What a PepSY-like domain asks of a small helical binder

The target is the beta-lactamase-inhibitor-like PepSY-like domain-containing protein from a Chitinophagaceae bacterium.
Target sequence: MKTRILALSLLLTVAFTSTFANNEIGVSQKVVNSFKSEFAQAVDVKWENTKDFAKATFRLNDQVMFAYYSEAGELVAVTRNLIAAQLPINLQSSMKKNLKESWISDLFEVSSGDETSYYVTLESADHTVVLKSTGAQGWTTFKKEKKSTL
Starting binder, 73 residues: QSFLSRYRMSRQQRLYLYGIIYYLIYRIRLREALGAEEAEELEDEELQEFVEENWAEVEEEVDEEDRRAAAEQ

Predicted starting complex, target first:
């Protein structure tokens, strides 16, 4: 497992050096066409091109969403910010004990392929913790950082 | 609370999210290279390790996005 990660990290590093052609927003026509095909009813679309992916910010059914495309034009993920009430009920219940000494600073959903994951950022006096869940299980720690005193 | 918060995430949120996006792109290429069955064995630990190994590039991407946004303002 770990040897495969190291080898594939090197492959991804090569991908990070790819460049998108830029005009006003720098997004290829292939990506725009794929987006329109997938999200025909999207409004207020704003594109941002990075060196490694293109991001569309848009509204669909009155909800702001983000779509991420690889340089090859493939839809990588669709994300949106949530409030706690929008989480699956079991995740809301399991989150309750975490809220006794922490508060939510961010909560977002990532949909990629057939999989949906949730990421919550919890702040306390001492730490920032990001928890991840795929919906069927409780939360697992994704990242934990001690807060700077500066 | 600015209008940008309607369309953009905070810097901290983007750092975590762009790490995840880069990992998902890596997974797409893994599936292309090795086949879907072998790629399915990856776990949350591999995502965490990937994000840690690529953190500097994620930071640069977020910083470049912020520079670009400031130039448009």
């Amino acid at each position: 497992m770990k040897t495969r990660i190291l080898a594939l990290s090197l492959l991804l590093t090569v991908a990070f050096t790819s460049t998108f052609a830029n005009n006003e927003i720098g997004v290829s026509q292939k990506v725009v066409n794929s987006f329109k095909s997938e999200f025909a009813q999207a409004v207020d679309v704003k594109w941002e091109n990075t060196k490694d992916f293109a991001k569309a910010t848009f509204r669909l059914n009155d909800q702001v969403m983000f779509a991420y495309y690889s340089e090859a034009g493939e839809l990588v993920a669709v994300t949106r910010n949530l409030i706690a009430a929008q989480l699956p009920i079991n995740l809301q219940s399991s989150m309750k004990k975490n809220l006794k000494e922490s508060w939510i600073s961010d909560l977002f959903e990532v949909s990629s392929g057939d999989e949906t994951s949730y990421y919550v950022t919890l702040e306390s006096a001492d730490h920032t913790v990001v928890l991840k869940s795929t919906g069927a299980q409780g939360w697992t720690t994704f990242k934990k950082e001690k807060k700077s005193t500066l | 609370q600015s209008f940008l918060s309607r369309y953009r995430m905070s810097r901290q949120q983007r750092l975590y999210l762009y790490g995840i996006i880069y990992y998902l792109i890596y997974r797409i290429r893994l599936r292309e290279a090795l086949g879907a069955e072998e790629a399915e064995e990856l776990e949350d630990e591999e995502l965490q390790e990937f994000v840690e190994e690529n953190w500097a590039e994620v930071e640069e991407e977020v910083d470049e996005e912020d520079r670009r946004a400031a130039a448009e303002q």
Nothing here has been tested at the bench: the structures are computed, and so is every effect on binding.

Q: Take the starting design as our first incumbent, the best design so far. Does binding survive Y18I + I21E intact?

A: No, the prediction is that it weakens badly, and the incumbent stays. Both positions are on the binder's helix 2. In the incumbent, Y18 touches F53 and Y68 of the target and hydrogen-bonds to its K55, while I21 rests against the same F53 and Y68. With both mutations, the model cannot settle on a way to dock the binder, so there are no new contacts to read. A likely reason is that glutamate brings a charge to a spot where a greasy side chain met two aromatic rings, though isoleucine at 18 also gives up the hydrogen bond, and the two are not separated.

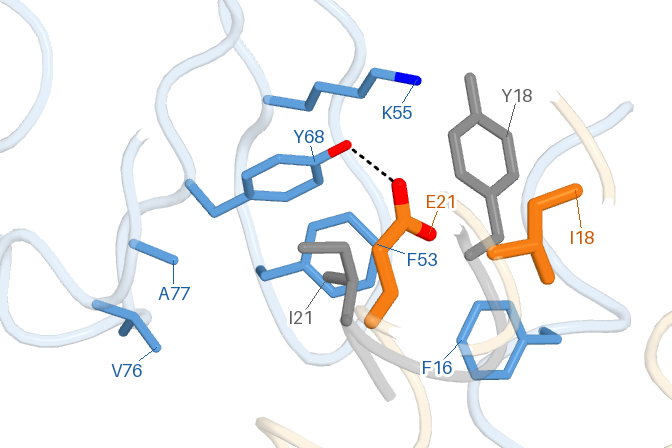
Y18I and I21E near target residues F53, K55 and Y68, with the old side chains in gray, the new ones in orange and the target's residues in blue. The close-ups each come from a single predicted structure, whose polar contacts are dashed; the text goes by what most predictions agree on, which may be fewer bonds.

Q: What is the expected binding outcome of Q12R + E32R?

A: Probably improved binding, so both mutations are carried forward. They sit on helix 2. Q12 makes only a marginal contact with the target's E145; R12 forms a salt bridge with the target's E123 and touches T128. E32 sits uncomfortably close to the target's E74, acid facing acid, and R32 turns that into a salt bridge. The probable reason is charge: this target offers acids at both places, and arginine answers them. The mutations came together, so neither can claim the gain alone.

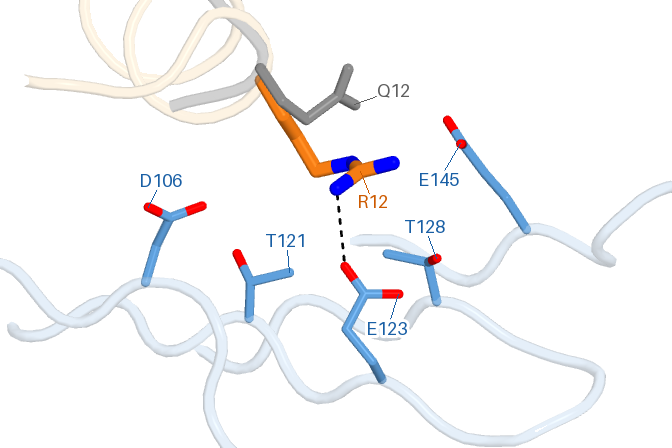
Q12R on helix 2, with target residues E123, T128 and E145.

Q: We are trying to decide which designs to keep, so may I ask whether the Q13F + Y22E mutant should bind the target worse than the incumbent?

A: Yes, it is predicted to be worse, and the incumbent stays. Q13, on helix 2, hydrogen-bonds to the target's N81 and touches D106 and F108; F13 keeps the two touches but loses the hydrogen bond. Y22, further along the helix, touches D52 and F53 and hydrogen-bonds to D52; E22 still reaches both but sets one acid beside another. The salt bridge from R12 to E123 disappears too. Lost polar pairing at 13 and repulsion at 22 are both plausible causes, and this mutant cannot tell them apart.

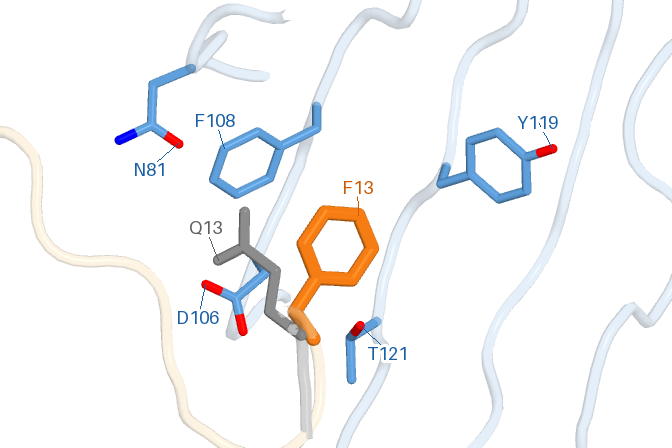
Q13F on helix 2, with target residues N81, D106 and F108.

Q: Tell me plainly whether L47Y + E65P helps or harms the binder's binding.

A: Harms, according to the model, and the incumbent stays. Both positions are on helix 4. L47 rests on the target's F142, and Y47 still does. E65 makes a salt bridge with the target's K55, although it also lies near the acid E48; P65 keeps no lasting contact. The whole binder shifts in its predicted pose, and R12 and Y16 lose contacts with T128 and F142. Perhaps the missing charge opposite K55 matters most, since proline has none to offer, but the tyrosine is not cleared.

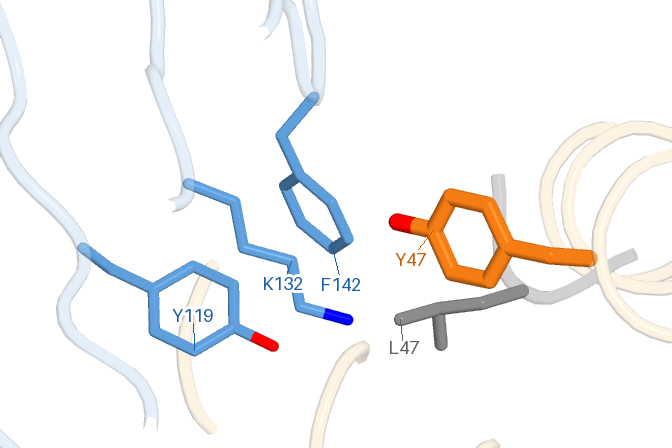
L47Y on helix 4, with target residues Y119, K132 and F142.

Q: Does binding survive L17E + Y18Q intact?

A: No, it is predicted to weaken, so neither mutation is kept. L17, on helix 2, touches the target's Y68 and F108. E17 finds hydrogen bonds to Y68 and T79 and still touches F108. Next to it, Y18 gives up its contact with Y68 and its hydrogen bond to K55 when it becomes glutamine, keeping only F53. E65 also loses its salt bridge with K55. The new hydrogen bonds evidently do not make up the difference, perhaps because a charged side chain now sits where a greasy one met aromatic rings.

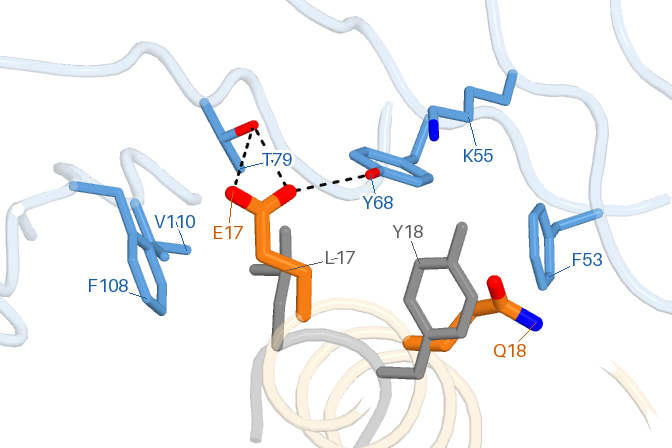
L17E and Y18Q on helix 2, with target residues F53, K55, Y68, T79 and F108.

Q: What is the expected binding outcome of Y22F + I28L?

A: Probably improved binding, and both mutations join the incumbent. On helix 2, F22 keeps its ring against the target's D52 and F53 but no longer hydrogen-bonds to D52. L28, lower on the same helix, touches V76 just as I28 did. Elsewhere, E61 now reaches F53, and R68 hydrogen-bonds to the backbone of N49. The inference is modest: the aromatic ring at 22 seems to matter more than its hydroxyl. The contacts do not fully explain the gain.

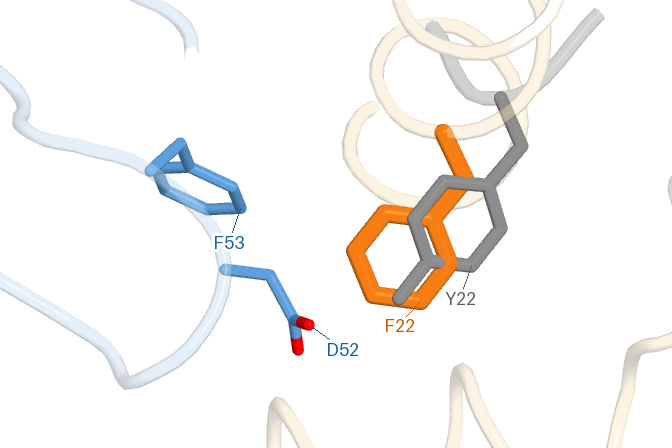
Y22F on helix 2, with target residues D52 and F53.

Q: We are still choosing which designs to keep, so should the R29N + E61K mutant bind the target worse than the incumbent?

A: No, about the same is expected, and the incumbent stays. R29, on helix 2, has a salt bridge with the target's E71, and N29 has no lasting contact there. E61, on helix 4, hydrogen-bonds to T50 while lying close to the acid D52; K61 keeps the hydrogen bond and turns the awkward neighbor into a salt bridge. One charge pair is lost and another gained, which may be why the prediction hardly moves.

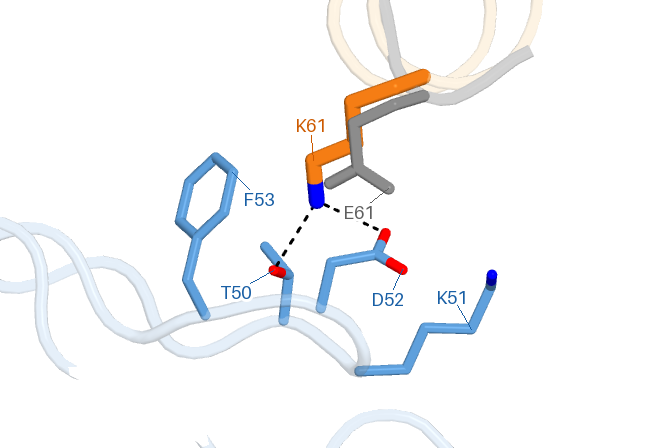
E61K on helix 4, with target residues T50, D52 and F53.

Q: Tell me plainly whether F3E + L24R helps or harms the binder's binding.

A: Harms, by the model's reckoning, so both are dropped. F3, on helix 1, touches the target's R59 and V64; E3 holds on to neither, even though R59 carries the opposite charge. L24, on helix 2, touches V76 and S112; R24 keeps V76 and gains a hydrogen bond to S112. L28 also loses its contact with V76. The probable reason is that two greasy side chains give way to charged ones beside nonpolar target residues, but the share of each is unknown.

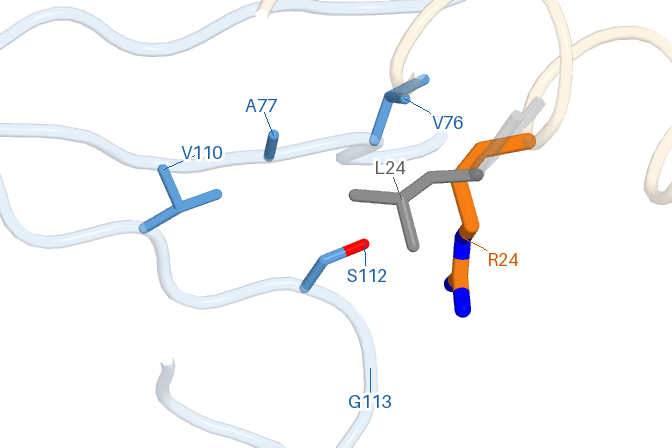
L24R on helix 2, with target residues V76 and S112.

Q: Does binding survive I21Y + E61P intact?

A: No, it is predicted to weaken severely, and the incumbent stays. Again the model finds no dependable way to dock the binder. What is at stake is clear from the incumbent: I21 on helix 2 touches F53 and Y68 of the target, and E61 on helix 4 hydrogen-bonds to T50 and touches D52 and F53. Tyrosine is larger and more polar than isoleucine, so it may fit poorly between those neighbors, but the proline could equally be to blame.

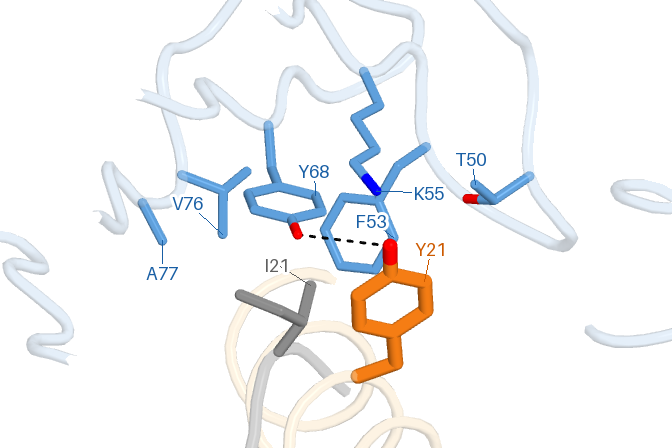
I21Y on helix 2, with target residues F53 and Y68.

Q: What is the expected binding outcome of L4H + Q13I?

A: Probably diminished binding, so the incumbent is unchanged. L4, on helix 1, touches the target's D44, T57 and V64. H4 keeps the first two, adds K46 and hydrogen-bonds to the backbone of D44, but loses V64. On helix 2, I13 touches D106 and F108 but cannot replace Q13's hydrogen bond to N81. That loss of polarity at 13 is a reasonable suspect, as it also occurred with phenylalanine there, though both times another mutation was present.

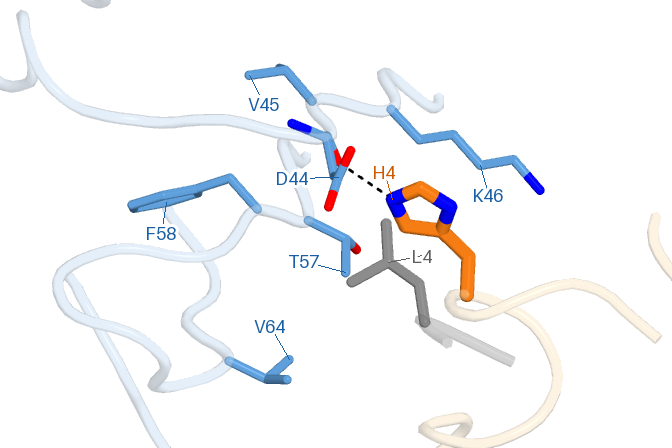
L4H on helix 1, with target residues D44, K46, T57 and V64.

Q: For our decision on what to keep, should the I21R + E61Q mutant bind the target worse than the incumbent?

A: Yes, far worse by prediction, and it is set aside. The model reaches no trustworthy docked arrangement. At 21, on helix 2, arginine replaces the isoleucine that sits against the target's F53 and Y68; at 61, on helix 4, glutamine replaces the glutamate that hydrogen-bonds to T50. The likelier problem is the charge at 21, in a greasy and aromatic setting, but this pair does not prove it.

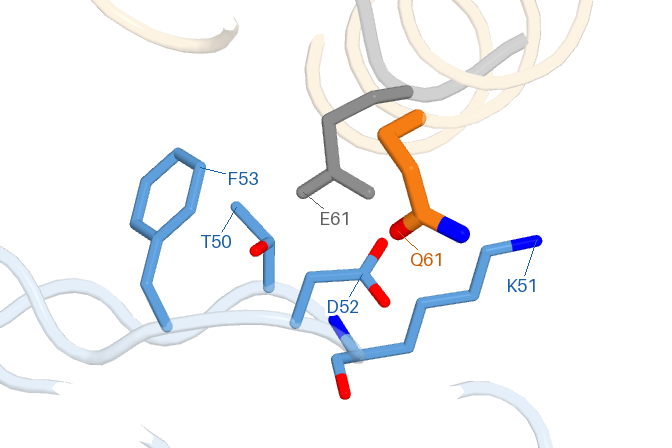
E61Q laid onto the earlier design's pose, with target residues T50, D52 and F53.

Q: Tell me plainly whether F50L + E60K helps or harms the binder's binding.

A: Neither, really, as the model sees it, and the incumbent stays. Both positions are on helix 4. F50 has no lasting contact with the target in the incumbent, and L50 has none either. E60 has a salt bridge with the target's K51, which K60 loses, since it carries the same charge as K51. Small contacts come and go elsewhere: L17 gains T79, while I20 loses F108. Apparently the salt bridge at 60 is not one the predicted binding leans on heavily.

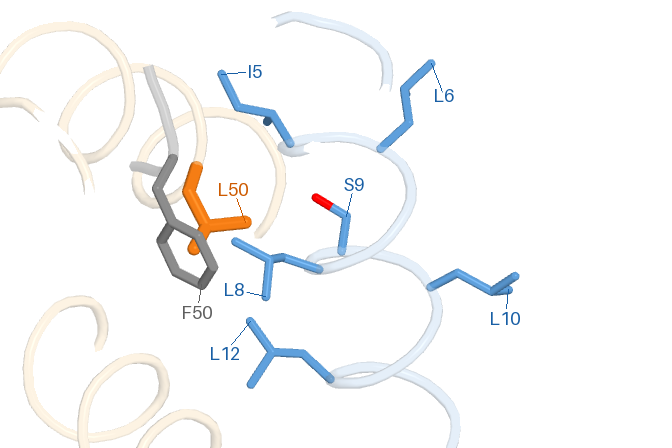
F50L on helix 4, with target residues I5, L8 and L12.

Q: Does binding survive M9Q + Q48E intact?

A: Yes, and it is predicted to improve, so both mutations are carried forward. M9, in the loop before helix 2, touches the target's F66. Q9 keeps that contact and adds hydrogen bonds to K55 and Y68. On helix 4, E48 still touches F142 but loses Q48's hydrogen bond to the backbone of T141. The backbone of R8 also gains a hydrogen bond to N81, and Q13 gains one to D106. The new polar contacts at 9 are the natural explanation, though the pair was never split.

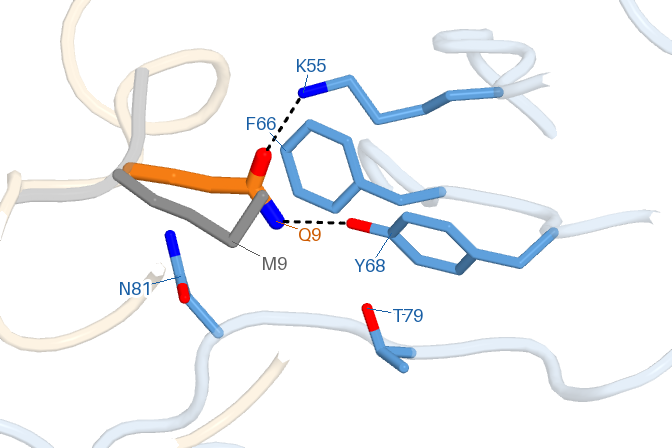
M9Q in the loop before helix 2, with target residues K55, F66 and Y68.

Q: What is the expected binding outcome of I21V + E61P?

A: Probably diminished binding, and by a wide margin, so the incumbent stays. V21, on helix 2, still touches the target's F53 and Y68. On helix 4, P61 touches E48, N49, T50 and F53 but loses E61's hydrogen bond to T50. The predicted pose shifts, and F22 loses F53 while I20 loses F108. Because valine keeps its neighbors, suspicion leans toward the proline, which cannot supply the polar side chain that E61 had. Valine's smaller size may still cost something.

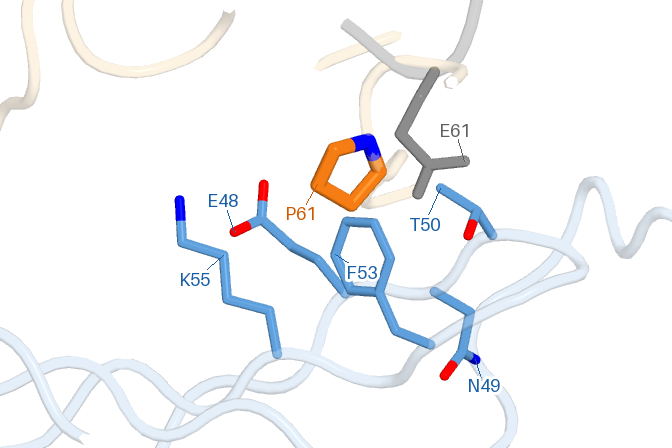
E61P on helix 4, with the old binder laid onto the new pose and target residues E48, N49, T50 and F53.

Q: Since we must choose what to keep, should the L28F + E45Q mutant bind the target worse than the incumbent?

A: No, about the same is predicted, and the incumbent stays. L28, on helix 2, touches the target's V76; F28 does too, and its larger ring also reaches E74. E45 lies in a loop without lasting contact, and Q45 is no different. One greasy side chain replaces another at 28, which probably explains why so little changes.

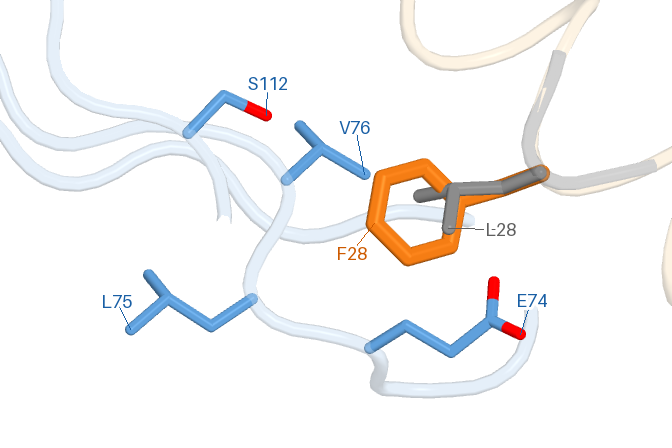
L28F on helix 2, with target residues E74 and V76.

Q: Tell me plainly whether Y18V + L47W helps or harms the binder's binding.

A: Harms, and greatly, if the model is right; the incumbent stays. On helix 2, V18 keeps the target's F53 but loses Y68 and the hydrogen bond to K55. On helix 4, L47 touches Y119, K132 and F142, whereas the bulkier W47 keeps only F142. R32 also loses its salt bridge with E71. Valine has neither the ring nor the hydroxyl of tyrosine, a plausible cause, but the tryptophan may share the blame.

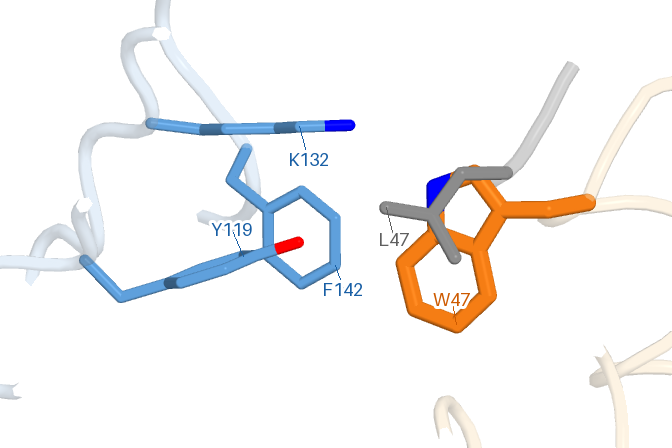
L47W on helix 4, with target residues Y119, K132 and F142.

Q: Does binding survive R6G + L30H intact?

A: Yes, intact by prediction, though no better, so the incumbent stays. R6, on helix 1, touches the target's V64. G6 has no side chain to do so, but its backbone hydrogen-bonds to N81, as does that of S5. L30, on helix 2, has no lasting contact before or after. D44 gains a salt bridge with K132, while I20 and V51 lose F142. Gains and losses seem to balance.

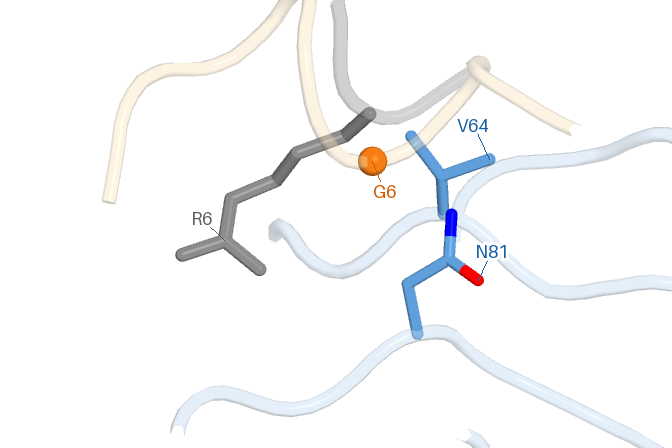
R6G on helix 1, with target residues V64 and N81.

Q: What is the expected binding outcome of R6Y + R8K?

A: Probably unchanged binding, and the incumbent stays. On helix 1, Y6 keeps the target's V64, touches N81 and adds a backbone hydrogen bond to it. In the loop that follows, K8 hydrogen-bonds to N81 just as R8 did. That bond comes from the binder's backbone, so changing the side chain need not disturb it.

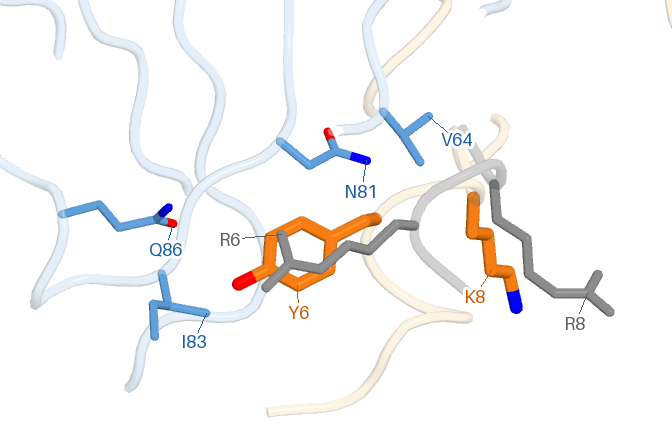
R6Y and R8K, with target residues V64 and N81.

The best design overall is therefore the incumbent that carries Q12R, E32R, Y22F, I28L, M9Q and Q48E. It is predicted to bind far better than the starting design.
Final binder: QSFLSRYRQSRRQRLYLYGIIFYLIYRLRLRRALGAEEAEELEDEELEEFVEENWAEVEEEVDEEDRRAAAEQ

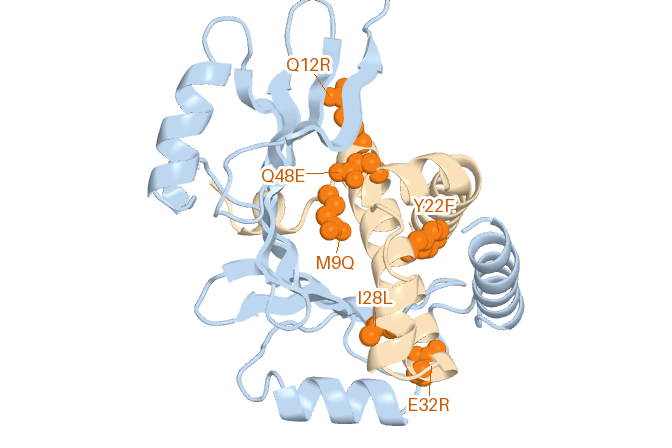
The whole final complex, with the target in pale blue, the binder in pale orange and the side chains that differ from the start as orange spheres.

So what does this target want from a binder? The predictions favor a helix 2 that carries most of the interface. Its center should be greasy and aromatic: I21 and Y18 against the target's F53 and Y68, with Y18 also reaching K55. Every mutant altered at either position is predicted to be worse, often far worse, though always with a second mutation present. L17 and L24 look best left greasy, on similarly shared evidence. Position 22 favors an uncharged ring beside F53 and D52; glutamate there appeared in a weaker mutant.

Around that center, the predictions favor polar and charged side chains matched to their partners. Arginine at 12 and 32 suits the target's acids E123, E71 and E74. Glutamine at 9 suits K55 and Y68, and glutamine at 13 suits N81 and D106; both greasy replacements at 13 came with weaker predicted binding. On helix 4, L47 fits against Y119, K132 and F142, and E65 pairs with K55.

Things to avoid, with the doubt that paired mutations leave, are charge at 21, acid near D52, and proline at 61 or 65. Position 61 does seem to accept lysine. Positions 6, 8, 28, 29, 30, 45, 50 and 60 look forgiving for the changes tried, which makes them reasonable places to vary when some other property of the binder needs attention.